Designing a minibinder against a polyhydroxyalkanoic acid system protein

A phenylalanine next to a proline, in a short loop between two helices, was the landmark of this site, with other hydrophobic side chains and a few charged ones around it. The target was the polyhydroxyalkanoic acid system protein (PHA_gran_rgn) of Roseimaritima, and the binder was a helical miniprotein of 93 residues. Every structure and binding effect described here was computed, and nothing was measured.

Target sequence: MPAFKAAVPHHLSAEEAKQRVDSLMQSIDQKYPGMVTNLNSEWNGNVLSLAFTVYGFNIKSNMKVEDKKVDIDGNIPLAALPFKGRIQETISEKLKELLA

Starting binder: DSEEAREIAMKIFEEFEKFYRKVASGDEDADEALEKAFRAMSKFASPEALRKMRRALRRMMRDFREGRLDPGELYFLMLLIFLAALAAAQRRQ

Co-folded model of the target and the binder:
Amino acid sequence: MPAFKAAVPHHLSAEEAKQRVDSLMQSIDQKYPGMVTNLNSEWNGNVLSLAFTVYGFNIKSNMKVEDKKVDIDGNIPLAALPFKGRIQETISEKLKELLA
Amino acid sequence: DSEEAREIAMKIFEEFEKFYRKVASGDEDADEALEKAFRAMSKFASPEALRKMRRALRRMMRDFREGRLDPGELYFLMLLIFLAALAAAQRRQ
């Protein structure tokens, strides 16, 4: 499977950015009632491993949180290559909102 | 699993993007656009995959219309579940 990456700048320290992500994870059921299940999140240093089910579909990704930037990486099916730009743009927009 | 698979996936997703644009704009043709997207998908997906995707997108549309999702979240979630469906289909080959 081909890889994709999205790098998103922000104006926070890594610690502040991680707190924003943790707050979202803790509030996910309140913010998005009934939408997310089987949420597993685990920090290893500054890398968050995420696995969850949304609308019945399983999603996995890794996110590295640093001072002033976040890197998301994952693998996409070969058939999804034409959408790589859309994937990167959409992820970047949502992360910028979270970390604004 | 080649250029043909990429073309098929692109054509199917283009129909889902038409659906997204209609839902986001409040167009009453959104249900019709969704059914067109499912007809395109039905030629290549199992009935189980279709039922799962249909349930997901109808629930997602309701969540959007009821104010629980903004337009960007709607598009992002639609893209995510489409990619997950493609990955699942690819693994069954």

At the start, binder helix 1 lay against that landmark, the target's F83, helix 3 covered the target's M35, Y55 and F57, and helix 4 ran across the site. Each mutant was made from the incumbent, the best design so far, and compared with it. All edits were in the binder.

1. The first mutant was M10Q/I81S. M10 in helix 1 had rested on target P82, and I81 in helix 4 on target F57. The pair was predicted to be very harmful. Q10 lay against target F83, S81 found no lasting partner, and binder M53 also lost hold of target F57. Trading two hydrophobic side chains for polar ones probably cost burial, though neither edit could be blamed alone.

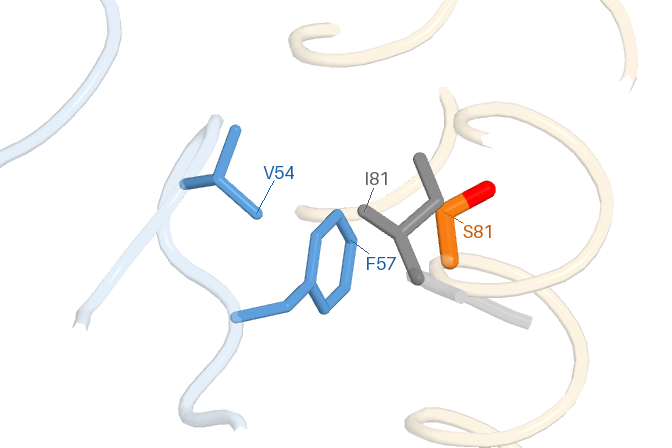
Edit I81S with target V54 and F57, the old side chain in gray, the new one in orange and target residues in blue. These views use one predicted model apiece and draw its polar contacts as dashes; the text counts only contacts that most of the models share.

2. Y75P replaced a helix 4 tyrosine that only grazed target R86 and T90. It too was predicted to be severely harmful. The binder could no longer be placed on the target with confidence. Proline lacks the amide hydrogen that helical hydrogen bonding needs, so it probably distorted the main binding helix.

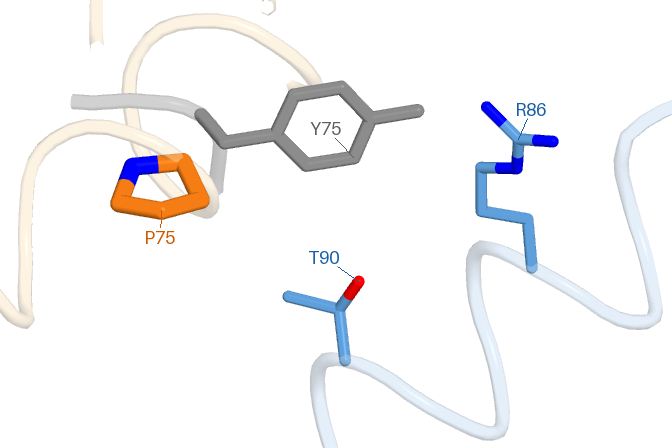
Edit Y75P with target R86 and T90.

3. A56H changed a helix 3 alanine that sat against target F57. The edit was predicted to be helpful, and this mutant became the incumbent. The binder shifted on the target: H56 nestled among target Y32, M35 and Y55 and hydrogen-bonded to Y55 and the backbone of P33, while helix 1 gave up some contact with target A79 and P82. A ring able both to pack and to hydrogen-bond seemed well suited to these tyrosine-bearing loops.

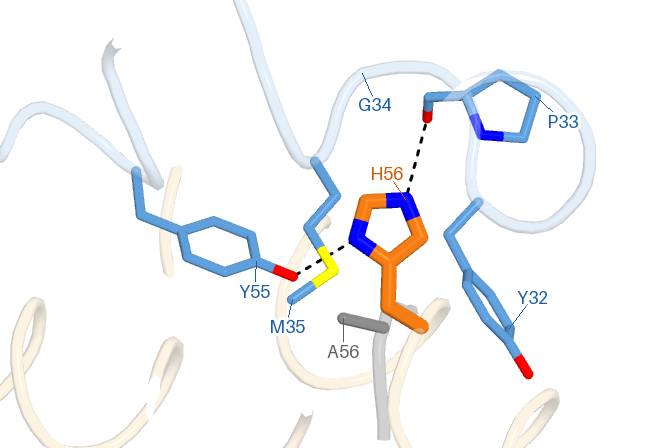
Edit A56H, with the old binder laid onto the new pose, beside target Y32, P33, G34, M35 and Y55.

4. In L69D/F82L, the loop leucine had brushed target K31 and Y32, and the helix 4 phenylalanine had leaned on target F83. The combination was predicted to be harmful. D69 formed a salt bridge with target K31 and L82 still reached target F83, but binder H56 and D63 lost their hydrogen bonds to target P33 and Y32. The new ion pair may not have repaid those losses.

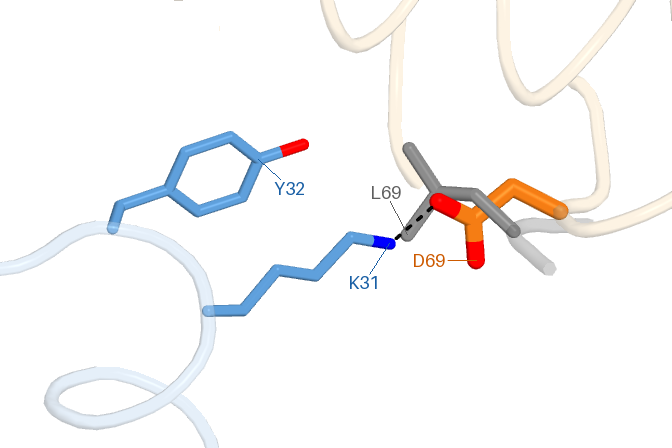
Edit L69D with target K31 and Y32.

5. M10Y/F76R altered M10, now against target F83, and F76, which reached from helix 4 to target K94. Together they were predicted to be harmless but no improvement, so the incumbent stayed. Y10 covered target P82 and F83. R76 lay along target T90 and K94 and paired with E97, but its positive charge sat near K94, which lost its salt bridge to binder E73. Gains and losses plausibly cancelled.

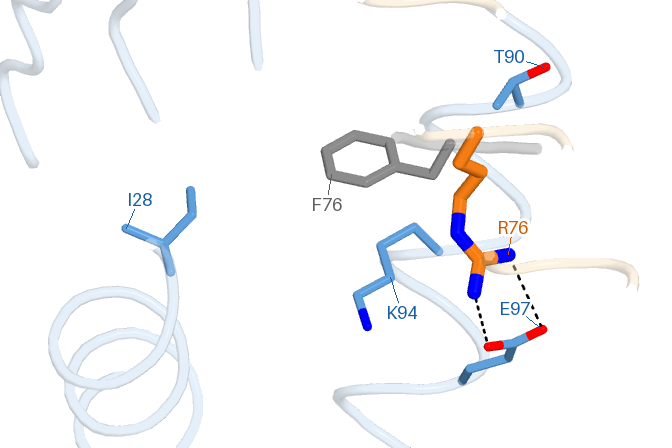
Edit F76R with target I28, T90, K94 and E97.

6. M53F put a ring in place of a helix 3 methionine touching target Y55. The predicted effect was harmful. F53 kept that contact, and the salt bridge from binder E73 to target K94 disappeared. The previous mutant had lost the same bridge without net penalty, so the contacts left this result unexplained.

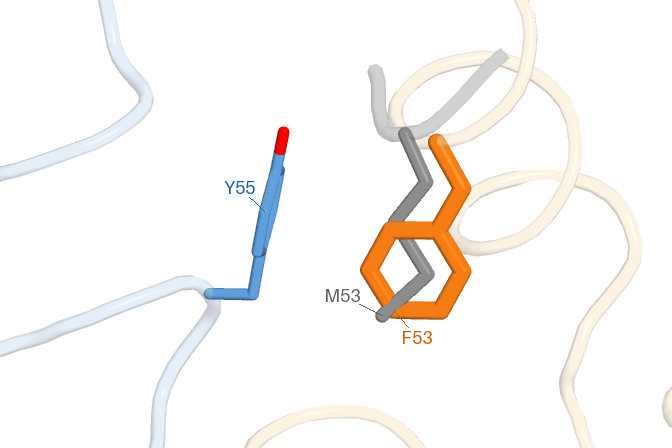
Edit M53F with target Y55.

7. Further along helix 3, M60I edited a methionine spanning target Y32 and M35. This was also predicted to be harmful. I60 reached only Y32, suggesting that a long, flexible chain could cover both where a shorter, branched one could not.

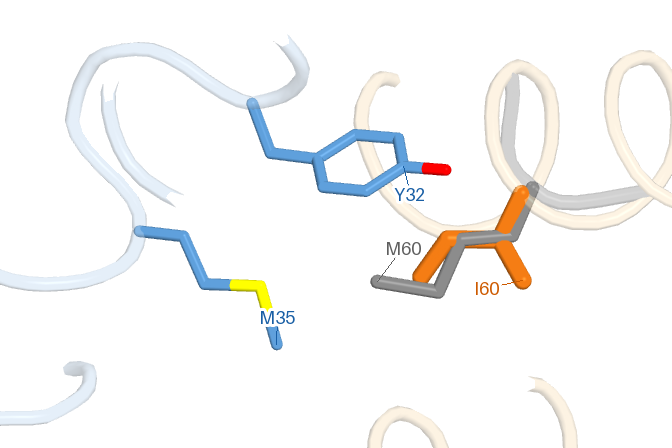
Edit M60I with target Y32 and M35.

8. A9F enlarged a helix 1 alanine next to target F83. It was predicted to be harmless, with no advantage, and was not kept. F9 met target A79 instead, apparently exchanging one hydrophobic contact for another.

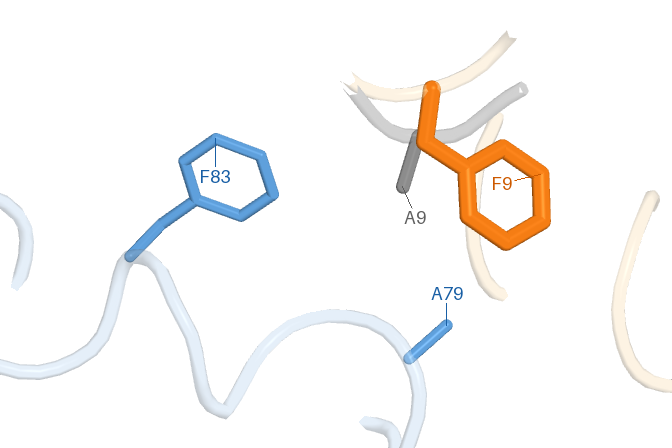
Edit A9F with target A79 and F83.

9. A87Y replaced a helix 4 alanine lying against target F57 and P77. Predicted binding was essentially unchanged, and the incumbent stood. Y87 retained both partners and added target G56, while binder E73 lost its salt bridge. There seemed to be room for a ring here, but little reward.

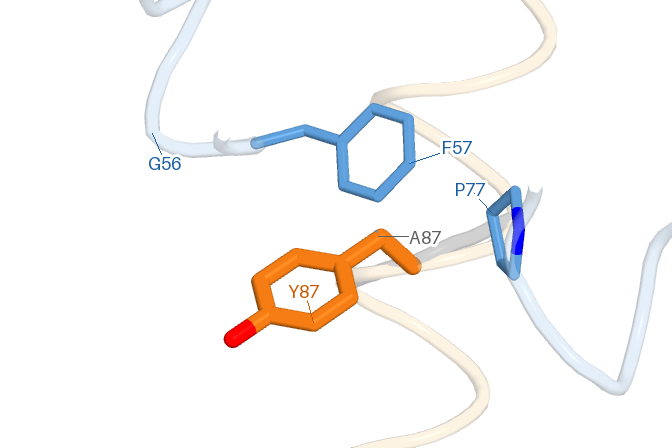
Edit A87Y with target G56, F57 and P77.

10. E73D/L86A shortened two helix 4 side chains. E73 had paired with target K94, and L86 had covered target A79, A80 and F83. Predicted to be helpful, both edits joined A56H in the new incumbent. D73 kept the salt bridge despite lying near the like-charged target E97, and A86 scarcely reached the target. Meanwhile binder R6, A9 and F76 gained contacts with target P82, A79 and T90, respectively. Removing bulk may have let the helices settle closer, but neither edit was tested alone.

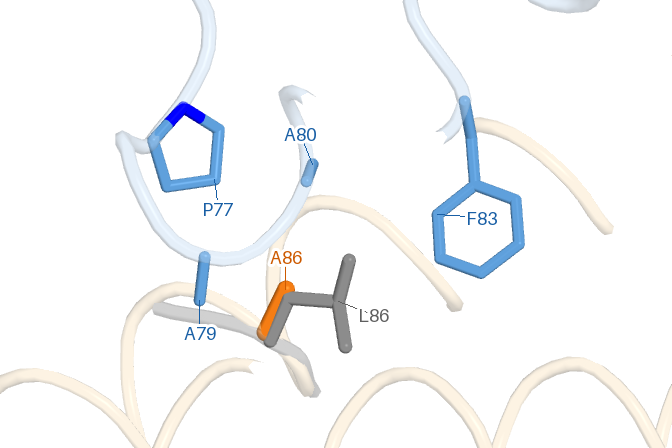
Edit L86A with target P77, A79, A80 and F83.

11. Q90E added a charge near the end of helix 4, where glutamine touched target L78 and hydrogen-bonded to the backbone of L78 and A79. The prediction was that this was harmless but gained nothing. E90 kept its packing and hydrogen bond with L78, and binder R59 found the backbone of target K31, perhaps offsetting the lost bond to A79.

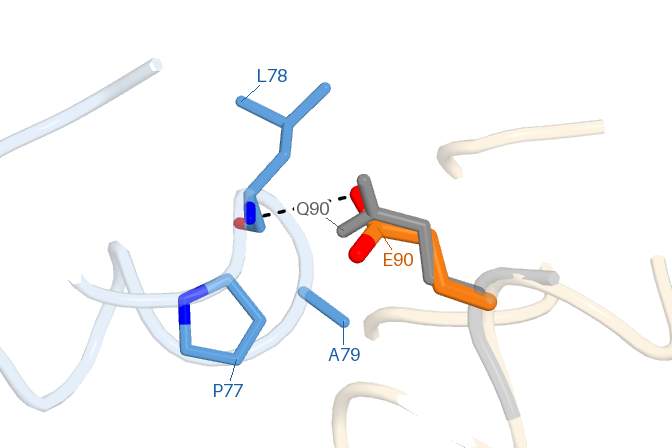
Edit Q90E with target P77, L78 and A79.

12. F13Y/F76L changed two phenylalanines: F13 in helix 1, against target F83 and R86, and F76, now across target T90, I91 and K94. This mutant was predicted to be harmful. Of those partners, Y13 kept only F83 and L76 only K94. Thinner coverage of the target's last helix was a likely cause, though the two edits could not be separated.

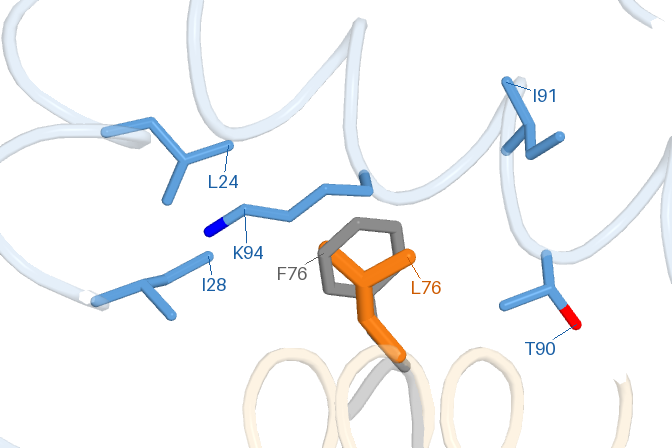
Edit F76L with target L24, I28, T90, I91 and K94.

13. I81V/L83V trimmed the middle of helix 4, where I81 touched target M35 and Y55 and L83 touched target F57, I76 and I87. The trimming was predicted to be harmless, leaving the incumbent in place. V81 held target Y55, and V83 met target F57 and P77. Valine presumably preserved enough hydrophobic surface.

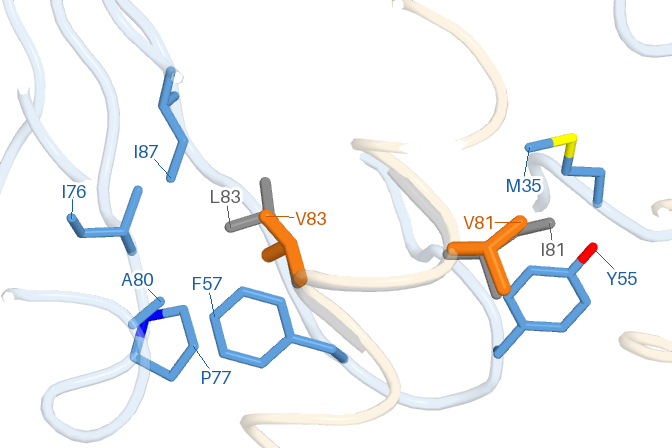
Edits I81V/L83V with target M35, Y55, F57, I76, P77, A80 and I87.

14. F13L/L77F edited F13, on target F83 and R86, together with L77 of helix 4, on target I28, Y32 and M35. No real change in binding was predicted, and neither edit was kept. F77 retained all three partners, while L13 touched only target F83. Losing the contact with target R86 thus seemed tolerable, which cast some suspicion on F76L in mutant 12.

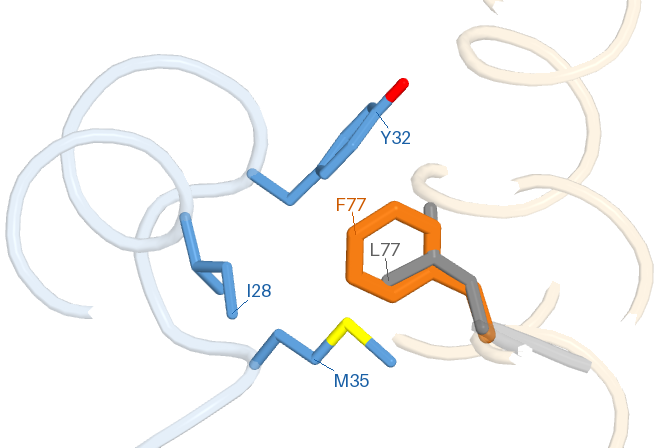
Edit L77F with target I28, Y32 and M35.

15. D63L/Q90Y replaced two hydrogen-bonding residues: D63 of helix 3, bonded to target Y32, and Q90, bonded to the backbone of target L78 and A79. The result was predicted to be highly harmful. L63 had no stable contact, and Y90 touched target L78 without either bond. Binder R59 and M60 also slipped off target Y32 and M35, respectively. Losing polar anchors at both ends of the site probably mattered, in unknown proportions.

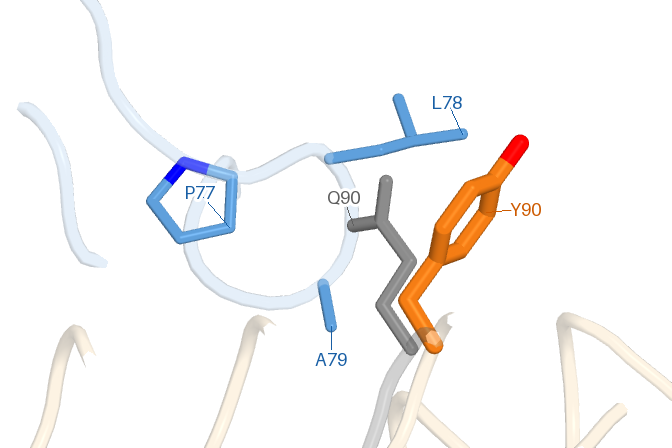
Edit Q90Y with target P77, L78 and A79.

16. F76H changed only the ring that lay across target T90, I91 and K94. This single edit was predicted to be very harmful. H76 kept just K94, binder L83 lost target I76 and I87, and binder Y75 no longer packed against target R86. Like leucine, histidine failed to reach T90, which arginine had reached in an earlier incumbent. Reach may therefore have mattered more here than having a ring.

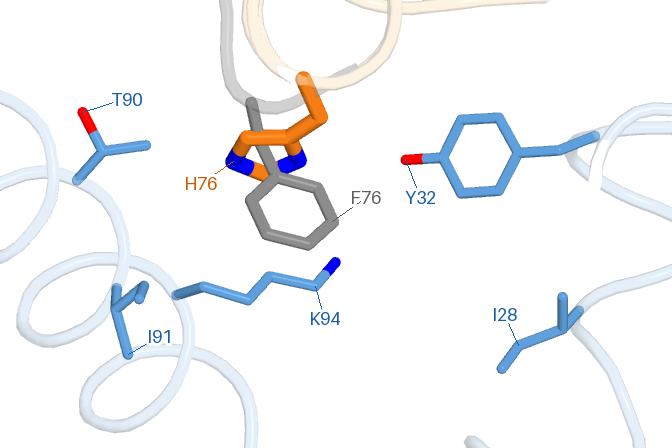
Edit F76H with target I28, Y32, T90, I91 and K94.

The best design overall was mutant 10, carrying A56H/E73D/L86A. It was predicted to bind better than the start, and its interface was modelled with confidence.

Final binder: DSEEAREIAMKIFEEFEKFYRKVASGDEDADEALEKAFRAMSKFASPEALRKMRRHLRRMMRDFREGRLDPGDLYFLMLLIFLAAAAAAQRRQ

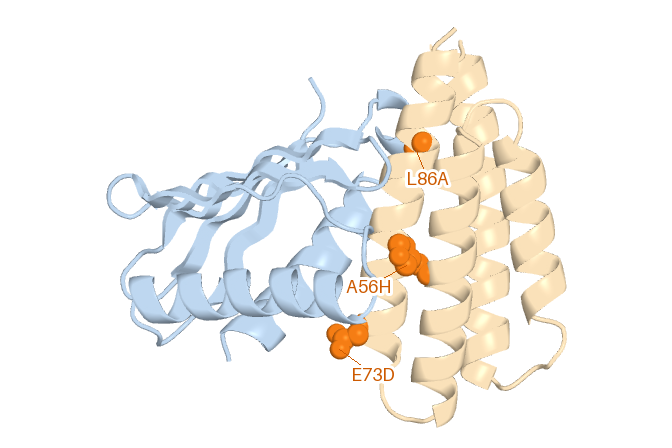
The final complex, with the target in pale blue, the binder in pale orange and side chains that differ from the start as orange spheres.

The predictions favored a largely hydrophobic helix 4 as the core of the interface, with binder F76 stretched across target T90, I91 and K94 and nonpolar side chains at binder positions 77, 81 and 83, where exact size seemed to matter less. Against the target's Y32, M35 and Y55, they favored a packing, hydrogen-bonding histidine at binder position 56, with methionines at 53 and 60. At the edges they favored hydrogen-bonding side chains at binder 63 and 90, and the shorter D73 and A86, although the evidence came from paired edits in both cases. Extra bulk at binder 9 or 87 brought no expected gain. The predictions argued against proline within helix 4, a shorter side chain at 76, and polar replacements at 10 and 81 together.